Client: The target is a LysR family transcriptional regulator from Pseudomonas sp. v388.

Target sequence: MSTVSVGGSESRQMPTFLKRVDLAKLIVFMTVFRERNVSTAALRLGVTQPAVSNCLRDLRHDFADDLFLRMQGMMKPTPKAEAIAAALLPGLEILSHAVMSFASPMWCQTLEIPCMERHGVR

Starting antibody Fv: VH: QVQLQQPGAELVMPGASVKLSCKASGYTFTRYYMHWVKQRPGEGLEWIGEIHVGYEVTNDNQKFKGKATLTVDKSSSTAYMQLSSLTSEDSAVYYCARADIDNYLGNSMDYWGQGTSVTVSS VL: DIQMTQSPSSLSASLGGKVTITCKASQDINGNLAWYQHKPGKGPRLLIHYASTLQPGIPSRFSGSGSGRDYSFSISNLEPVDIATYYCLQDYSDTTFGAGTKLELK

Co-folded model of the target and the binder:
């Protein structure tokens, strides 16, 4: 049935979706998701806490959800944030692998990862 | 205009419970935290806890565990704090205050109620 | 639990003068500190968040600074309406008020 996709449906939808996706914001989201702390996420990303907070504000609007709840000094993901993170992680791994396969040897060494080796969103 | 309305006073018997109300208006109630703060006569401000109104998730000061229970009624835009097993130590002014989730995910209490004076009498 | 040591407990100052209040945290709170004004019979009012950011509508004669564990708050050009008790609050890992500083004019 879906064989109608001469040239592939991914090919037609990917450019439109990617124009709307801000990869930097998704990386901030995944970093806060992993660290459970805005200050630590900001440190990991080399940005200020307000910059992380502003990015999360934009994402809350985009996803129509608060994404993280303050709990005992930590950022607890909402159920929607958990679903988003689970959906994003495989995709970010694929993108990271694809980009890293063409990275210069110096770039791979600076990131302390082997070229051509897949890593999750840090 | 943002407003948080609290009853002015409550007179209660030792050993009883009281449920204090904080009626919110002028903003989207479910997009904020509600905090509760205690002040005994001649003493400073003491944080009791917070509730994320939308998700109804609480974060409580351990000192008030078993004493204070935070709830909300979204349909009436009202936050509640129930104080149980009242003693003279619970005689105080109790404030509600909202916090914007977008300022470090709820770190600033920007609007406050006028407080409810609770008197525990024998 | 993060302890906040607020100094001094009280102050007297003249109209038009400047006062400075300090708060020291028991650990690094990375700028997660706010300053509140509290007048009798009213709810507290947020003046400054994230150590130095003025809330909308708060006069520029109020200021805050600091980092790590050490924070300060200043009022310049004191006015009669500034008579109040001032509190710091940290919310880095939990939420803790300082003990307060009562400001009186003389």
């Amino acid at each position: 049935m879906s064989t109608v996709s001469v040239g592939g449906s991914e090919s037609r939808q990917m450019p439109t979706f990617l124009k709307r996706v801000d990869l930097a914001k998704l990386i901030v989201f995944m970093t806060v998701f992993r660290e459970r702390n805005v200050s630590t996420a900001a440190l990991r990303l080399g940005v200020t806490q307000p910059a992380v907070s502003n990015c999360l504000r934009d994402l809350r609007h985009d996803f129509a959800d608060d994404l993280f709840l303050r709990m005992q000094g930590m950022m607890k993901p909402t159920p929607k944030a958990e679903a988003i993170a689970a959906a994003l992680l495989p995709g970010l791994e694929i993108l990271s692998h694809a980009v890293m396969s063409f990275a210069s040897p110096m770039w791979c060494q600076t990131l302390e990862i082997p070229c051509m080796e897949r890593h999750g969103v840090r | 205009q943002v407003q948080l309305q609290q009853p002015g006073a409550e007179l209660v018997m030792p050993g009883a419970s009281v449920k204090l109300s904080c009626k919110a208006s002028g903003y989207t109630f479910t997009r904020y935290y509600m905090h509760w703060v205690k002040q005994r006569p001649g003493e400073g401000l003491e944080w009791i806890g917070e509730i994320h109104v939308g998700y109804e998730v609480t974060n409580d000061n351990q000192k008030f565990k078993g004493k204070a229970t935070l709830t909300v009624d979204k349909s009436s835009s009202t936050a509640y704090m129930q104080l149980s097993s009242l003693t003279s130590e619970d005689s105080a002014v109790y404030y509600c205050a909202r916090a914007d989730i977008d300022n470090y995910l709820g770190n600033s209490m920007d609007y406050w109620g006028q407080g409810t004076s609770v008197t525990v009498s024998s | 639990d993060i302890q906040m040591t607020q100094s001094p407990s009280s102050l007297s100052a003249s109209l038009g003068g400047k006062v400075t209040i300090t708060c020291k945290a028991s650990q690094d709170i990375n700028g997660n500190l706010a300053w509140y004004q509290h007048k009798p019979g009213k709810g507290p009012r947020l003046l400054i968040h994230y150590a130095s950011t003025l809330q909308p509508g708060i006069p520029s004669r109020f200021s805050g600074s600091g980092s790590g564990r050490d924070y300060s708050f200043s009022i310049s050009n004191l006015e009669p309406v500034d008579i109040a008790t001032y509190y710091c609050l940290q919310d880095y890992s939990d939420t803790t008020f300082g003990a307060g500083t009562k400001l009186e004019l003389k």

Consultant: All structures and effects here come from comparing computed models, not from measurements.

Client: With each chain numbered sequentially, what does H:Val57Gly do?

Consultant: It is predicted to weaken binding greatly. In CDR-H2, H:Val57 rests against Leu69 and Met71 on a target strand. Glycine probably leaves that hydrophobic patch uncovered, and the mutant has no reliable docked model.

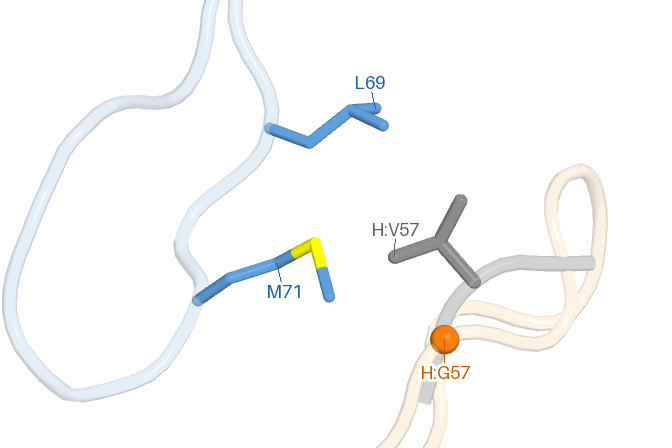
H:Val57Gly beside target Leu69 and Met71, with the old side chain gray, the new residue orange and the target's residues blue. Each close-up shows one of several predicted models, with close polar atoms joined by dashes; a bond that most other predictions lack is treated as absent in the text.

Client: And H:Tyr104Pro?

Consultant: This mutant is predicted to bind far more weakly. H:Tyr104, in CDR-H3, lies against target Val38 and Ser53, and its backbone hydrogen-bonds to Ser53. Proline removes the aromatic ring and constrains the backbone, either of which could explain why no clear binding mode emerges.

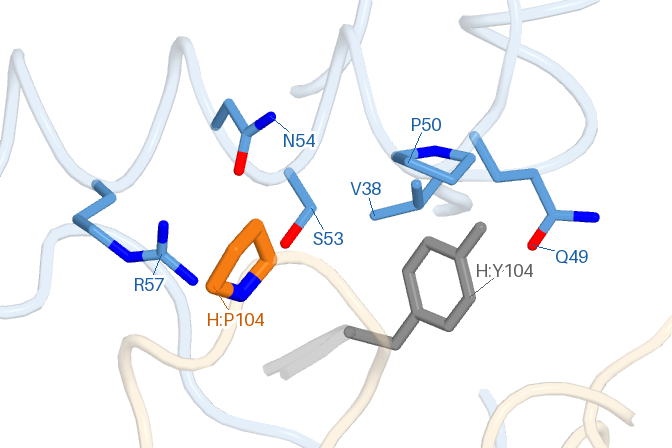
H:Tyr104Pro laid onto the parent's pose, near target Val38, Gln49, Pro50 and Ser53.

Client: What about L:Asn30Lys?

Consultant: Predicted binding is essentially unchanged, so the parent sequence stays. This CDR-L1 position hydrogen-bonds to target Gln49 through its backbone, which lysine can do equally well. Its added contact with target Ser39 brings no evident benefit.

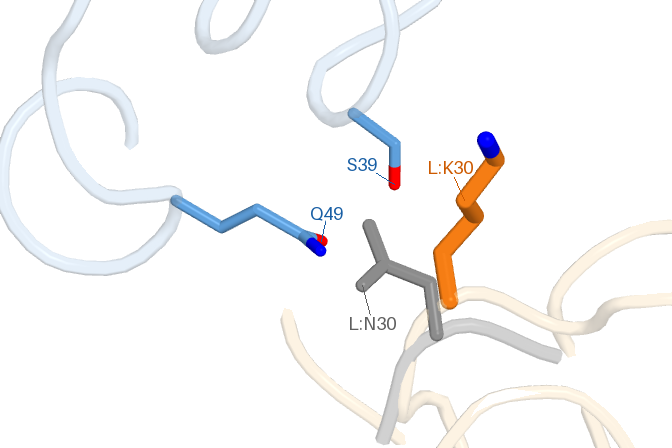
L:Asn30Lys with target Ser39 and Gln49.

Client: How does H:Glu50Arg fare?

Consultant: It is predicted to weaken binding sharply. H:Glu50, in CDR-H2, only grazes target Arg70, but reversing its charge would put a long, positive side chain beside another. Repulsion or crowding may be why the model cannot place this mutant with confidence.

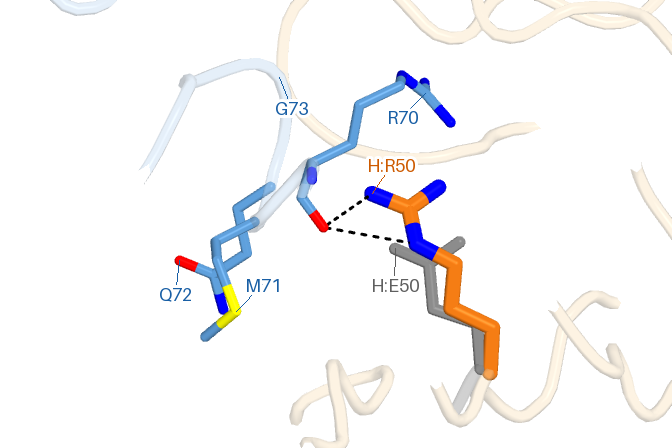
H:Glu50Arg near target Arg70, Met71, Gln72 and Gly73.

Client: Suppose H:Arg31Asn, H:Tyr33Glu and H:Tyr104Ser are combined.

Consultant: The combination is predicted to bind much more weakly. In the parent's CDR-H1, H:Arg31 forms a salt bridge with target Asp66, while H:Tyr33 leans on target Arg70 and hydrogen-bonds to its backbone. H:Tyr104 also gives up its ring. No dependable complex results, and the blame cannot be divided among the three.

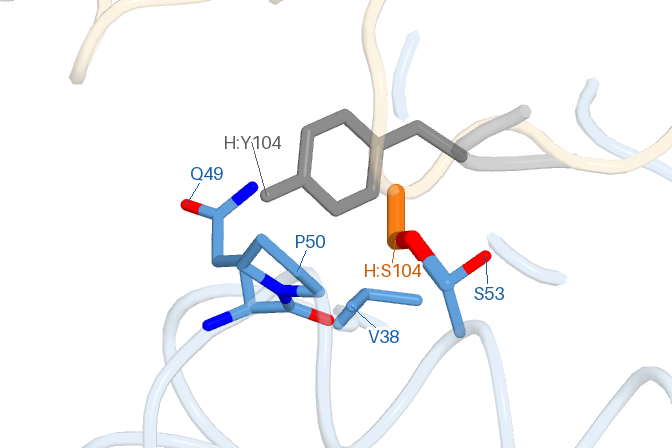
H:Tyr104Ser with target Val38, Gln49, Pro50 and Ser53.

Client: What happens with H:Gly106Asp?

Consultant: It is predicted to strengthen binding and joins the parent sequence. The CDR-H3 glycine has no consistent target contact, and aspartate only brushes target Arg70. Its neighbors gain more: H:Asp102 presses against target Arg60, H:Tyr104 reaches target Phe68, and the H:Leu105 backbone hydrogen-bonds to target Ser53, although L:Asp91 loses its packing against Arg70. Aspartate may settle the loop while complementing the nearby positive charge.

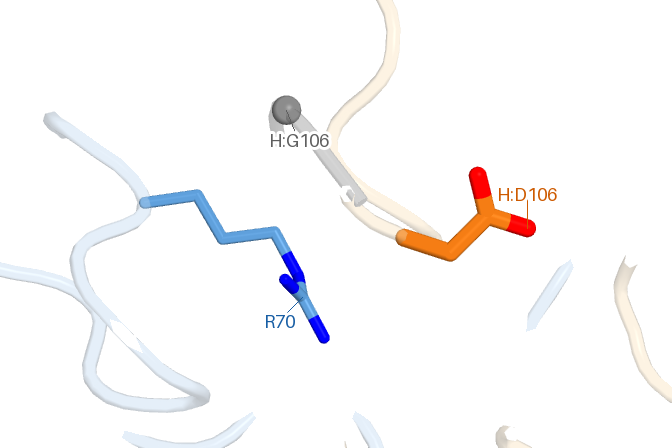
H:Gly106Asp near target Arg70, with the old binder laid onto the new pose.

Client: And L:Asp94Asn?

Consultant: The mutant is predicted to bind about as tightly as the parent sequence and is not kept. Both residues at this CDR-L3 position just skim target Gln72, so the charge seems unimportant. Elsewhere, H:Tyr33 loses its packing against target Arg70 without an evident cost.

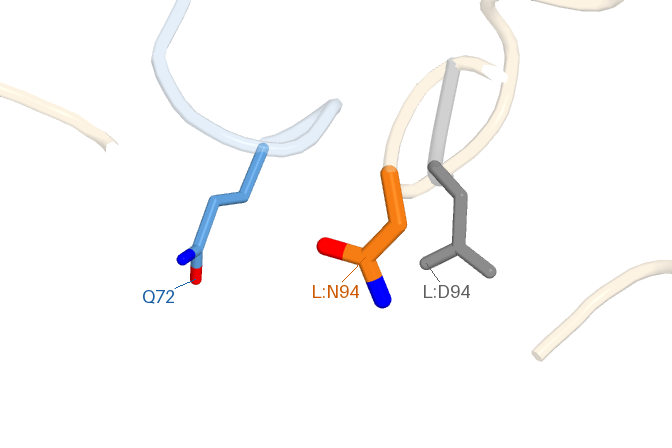
L:Asp94Asn beside target Gln72.

Client: How about H:Ile101Tyr, H:Asp106Trp and L:Asp94Ser together?

Consultant: They are predicted to weaken binding severely. The original residues make only glancing contacts, with target Asp66, Arg70 and Gln72 respectively. Two bulky rings might overcrowd CDR-H3, but with an uncertain docking and three simultaneous mutations, that remains a guess.

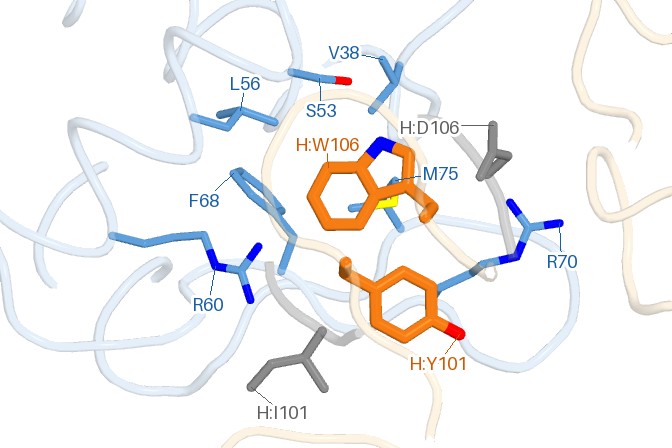
H:Asp106Trp and H:Ile101Tyr among target Ser53, Leu56, Arg60, Phe68, Arg70 and Met75.

Client: What does H:Tyr33Phe do?

Consultant: Much weaker binding is predicted, with no trustworthy placement on the target. Phenylalanine keeps the ring that lies against target Arg70 but lacks the hydroxyl. That points to the hydrogen bond with the Arg70 backbone as an important anchor.

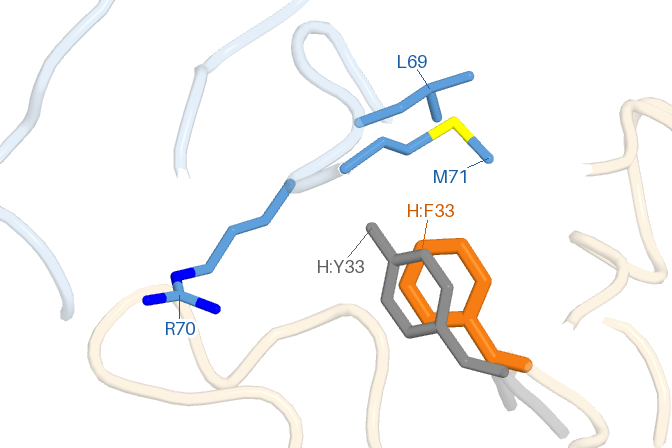
H:Tyr33Phe with target Leu69, Arg70 and Met71.

Client: And H:Asn107Tyr?

Consultant: It is predicted to bind far more weakly. The compact amide of H:Asn107, in CDR-H3, hydrogen-bonds to target Arg70. Tyrosine is probably too large to reproduce that geometry, and the mutant finds no convincing fit.

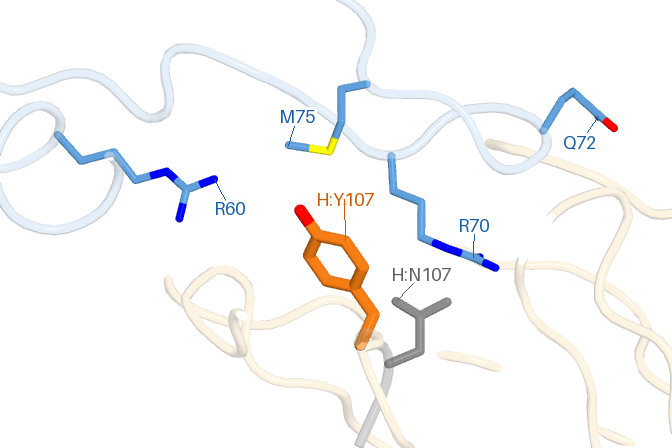
H:Asn107Tyr near target Arg60, Arg70, Gln72 and Met75.

Client: What comes of H:Tyr55Thr, H:Val57Asn and L:Tyr50Phe?

Consultant: This set is predicted to weaken binding greatly, leaving the arrangement of the complex unresolved. H:Tyr55, in CDR-H2, covers target Asp66, Leu69 and Thr78, with H:Val57 alongside on Leu69 and Met71. In CDR-L2, L:Tyr50 sits against target Gln49 and Pro50. Losing hydrophobic cover over Leu69 is a plausible cause, though no mutation is isolated.

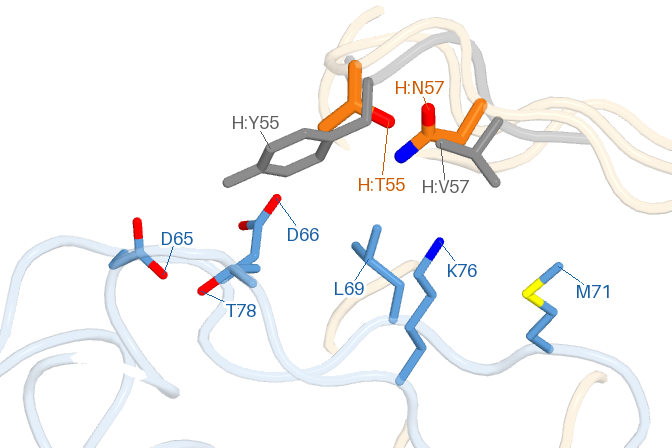
H:Tyr55Thr and H:Val57Asn with target Asp65, Asp66, Leu69, Met71 and Thr78.

Client: And H:Asn59Gly with L:Asn32Leu and L:Tyr50Trp?

Consultant: This mutant is predicted to bind much more tightly and becomes the parent sequence. Glycine at H:59, in CDR-H2, gives up most of asparagine's contact with target Met71 and Gln72, while the adjacent H:Asp60 backbone gains a hydrogen bond to Gln72. Leucine at L:32, in CDR-L1, trades a hydrogen bond with target Gln49 for light contact with Ser39 and Gln49. L:Trp50 keeps the contacts with target Gln49 and Pro50, using a broader ring.

Elsewhere, H:Ile101 gains packing against target Arg60 and H:Tyr104 against target Met75. Lost are the H:Arg31 salt bridge, H:Asp102's packing on Arg60 and a hydrogen bond from L:Asn30 to target Ser39. The interface seems to reseat, and no single mutation can take the credit.

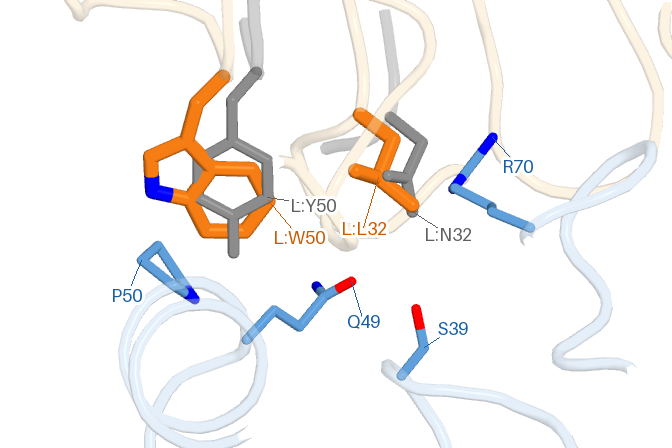
L:Tyr50Trp and L:Asn32Leu with target Ser39, Gln49, Pro50 and Arg70.

Client: What about H:Ile101Thr?

Consultant: It is predicted to strengthen binding and is carried forward. Isoleucine only rests against target Arg60, whereas threonine hydrogen-bonds to it through both backbone and side chain. H:Asp102 also regains its packing there. A small polar residue seems to suit this charged helix position better.

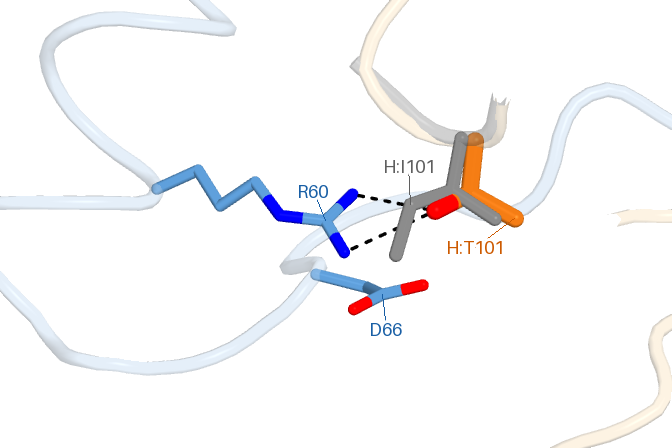
H:Ile101Thr with target Arg60 and Asp66.

Client: And H:Tyr55Leu, H:Tyr104Arg and H:Asp106Phe?

Consultant: Together they are predicted to weaken binding drastically, with no credible docking, so the parent sequence stands. Leucine cannot make H:Tyr55's hydrogen bond to target Asp65. H:Tyr104 by now nestles among target Ser53, Leu56, Arg57, Phe68 and Met75 and hydrogen-bonds to the Asp66 backbone, a setting likely to suit arginine poorly. Phenylalanine removes the negative charge near target Arg70. Any of these could contribute.

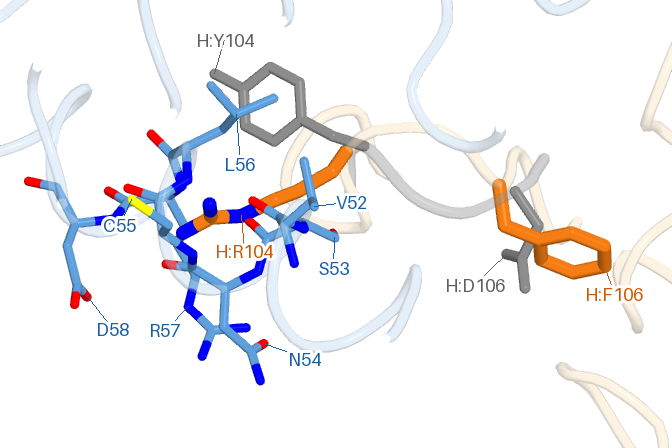
H:Tyr104Arg and H:Asp106Phe laid onto the parent's pose, near target Ser53, Leu56 and Arg57.

Client: Which design is best overall?

Consultant: The one carrying H:Asn59Gly, H:Ile101Thr, H:Gly106Asp, L:Asn32Leu and L:Tyr50Trp. It is predicted to bind far more tightly than the starting antibody, with a confidently modelled interface.

Its sequence is: VH: QVQLQQPGAELVMPGASVKLSCKASGYTFTRYYMHWVKQRPGEGLEWIGEIHVGYEVTGDNQKFKGKATLTVDKSSSTAYMQLSSLTSEDSAVYYCARADTDNYLDNSMDYWGQGTSVTVSS VL: DIQMTQSPSSLSASLGGKVTITCKASQDINGLLAWYQHKPGKGPRLLIHWASTLQPGIPSRFSGSGSGRDYSFSISNLEPVDIATYYCLQDYSDTTFGAGTKLELK

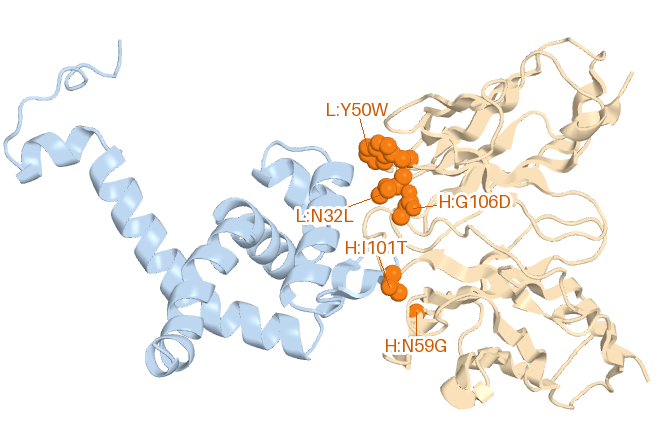
The whole final complex, with the target pale blue, the binder pale orange and side chains that differ from the start as orange spheres.

Client: So what does this target want from a binder?

Consultant: Along the target strand from Phe68 to Met71, the predictions favor hydrophobic cover from H:Val57 and hydrogen bonds to Arg70 from H:Tyr33 and H:Asn107, with aspartate nearby at H:106. H:His52 and H:Tyr55 supply hydrogen bonds to target Asp66 and Asp65.

On the helical side, they favor tyrosine at H:104 between target Ser53, Leu56 and Phe68, and small polar or acidic partners for target Arg60, namely H:Thr101 and H:Asp102. Tryptophan at L:50 covers target Gln49 and Pro50, though its benefit appears only together with H:Gly59 and L:Leu32. L:30 and L:94 each tolerate the single swap tried.

They disfavor removing the H:Tyr33 hydroxyl, glycine at H:57, proline at H:104, and arginine at H:50 or a bulky ring at H:107, both close to target Arg70.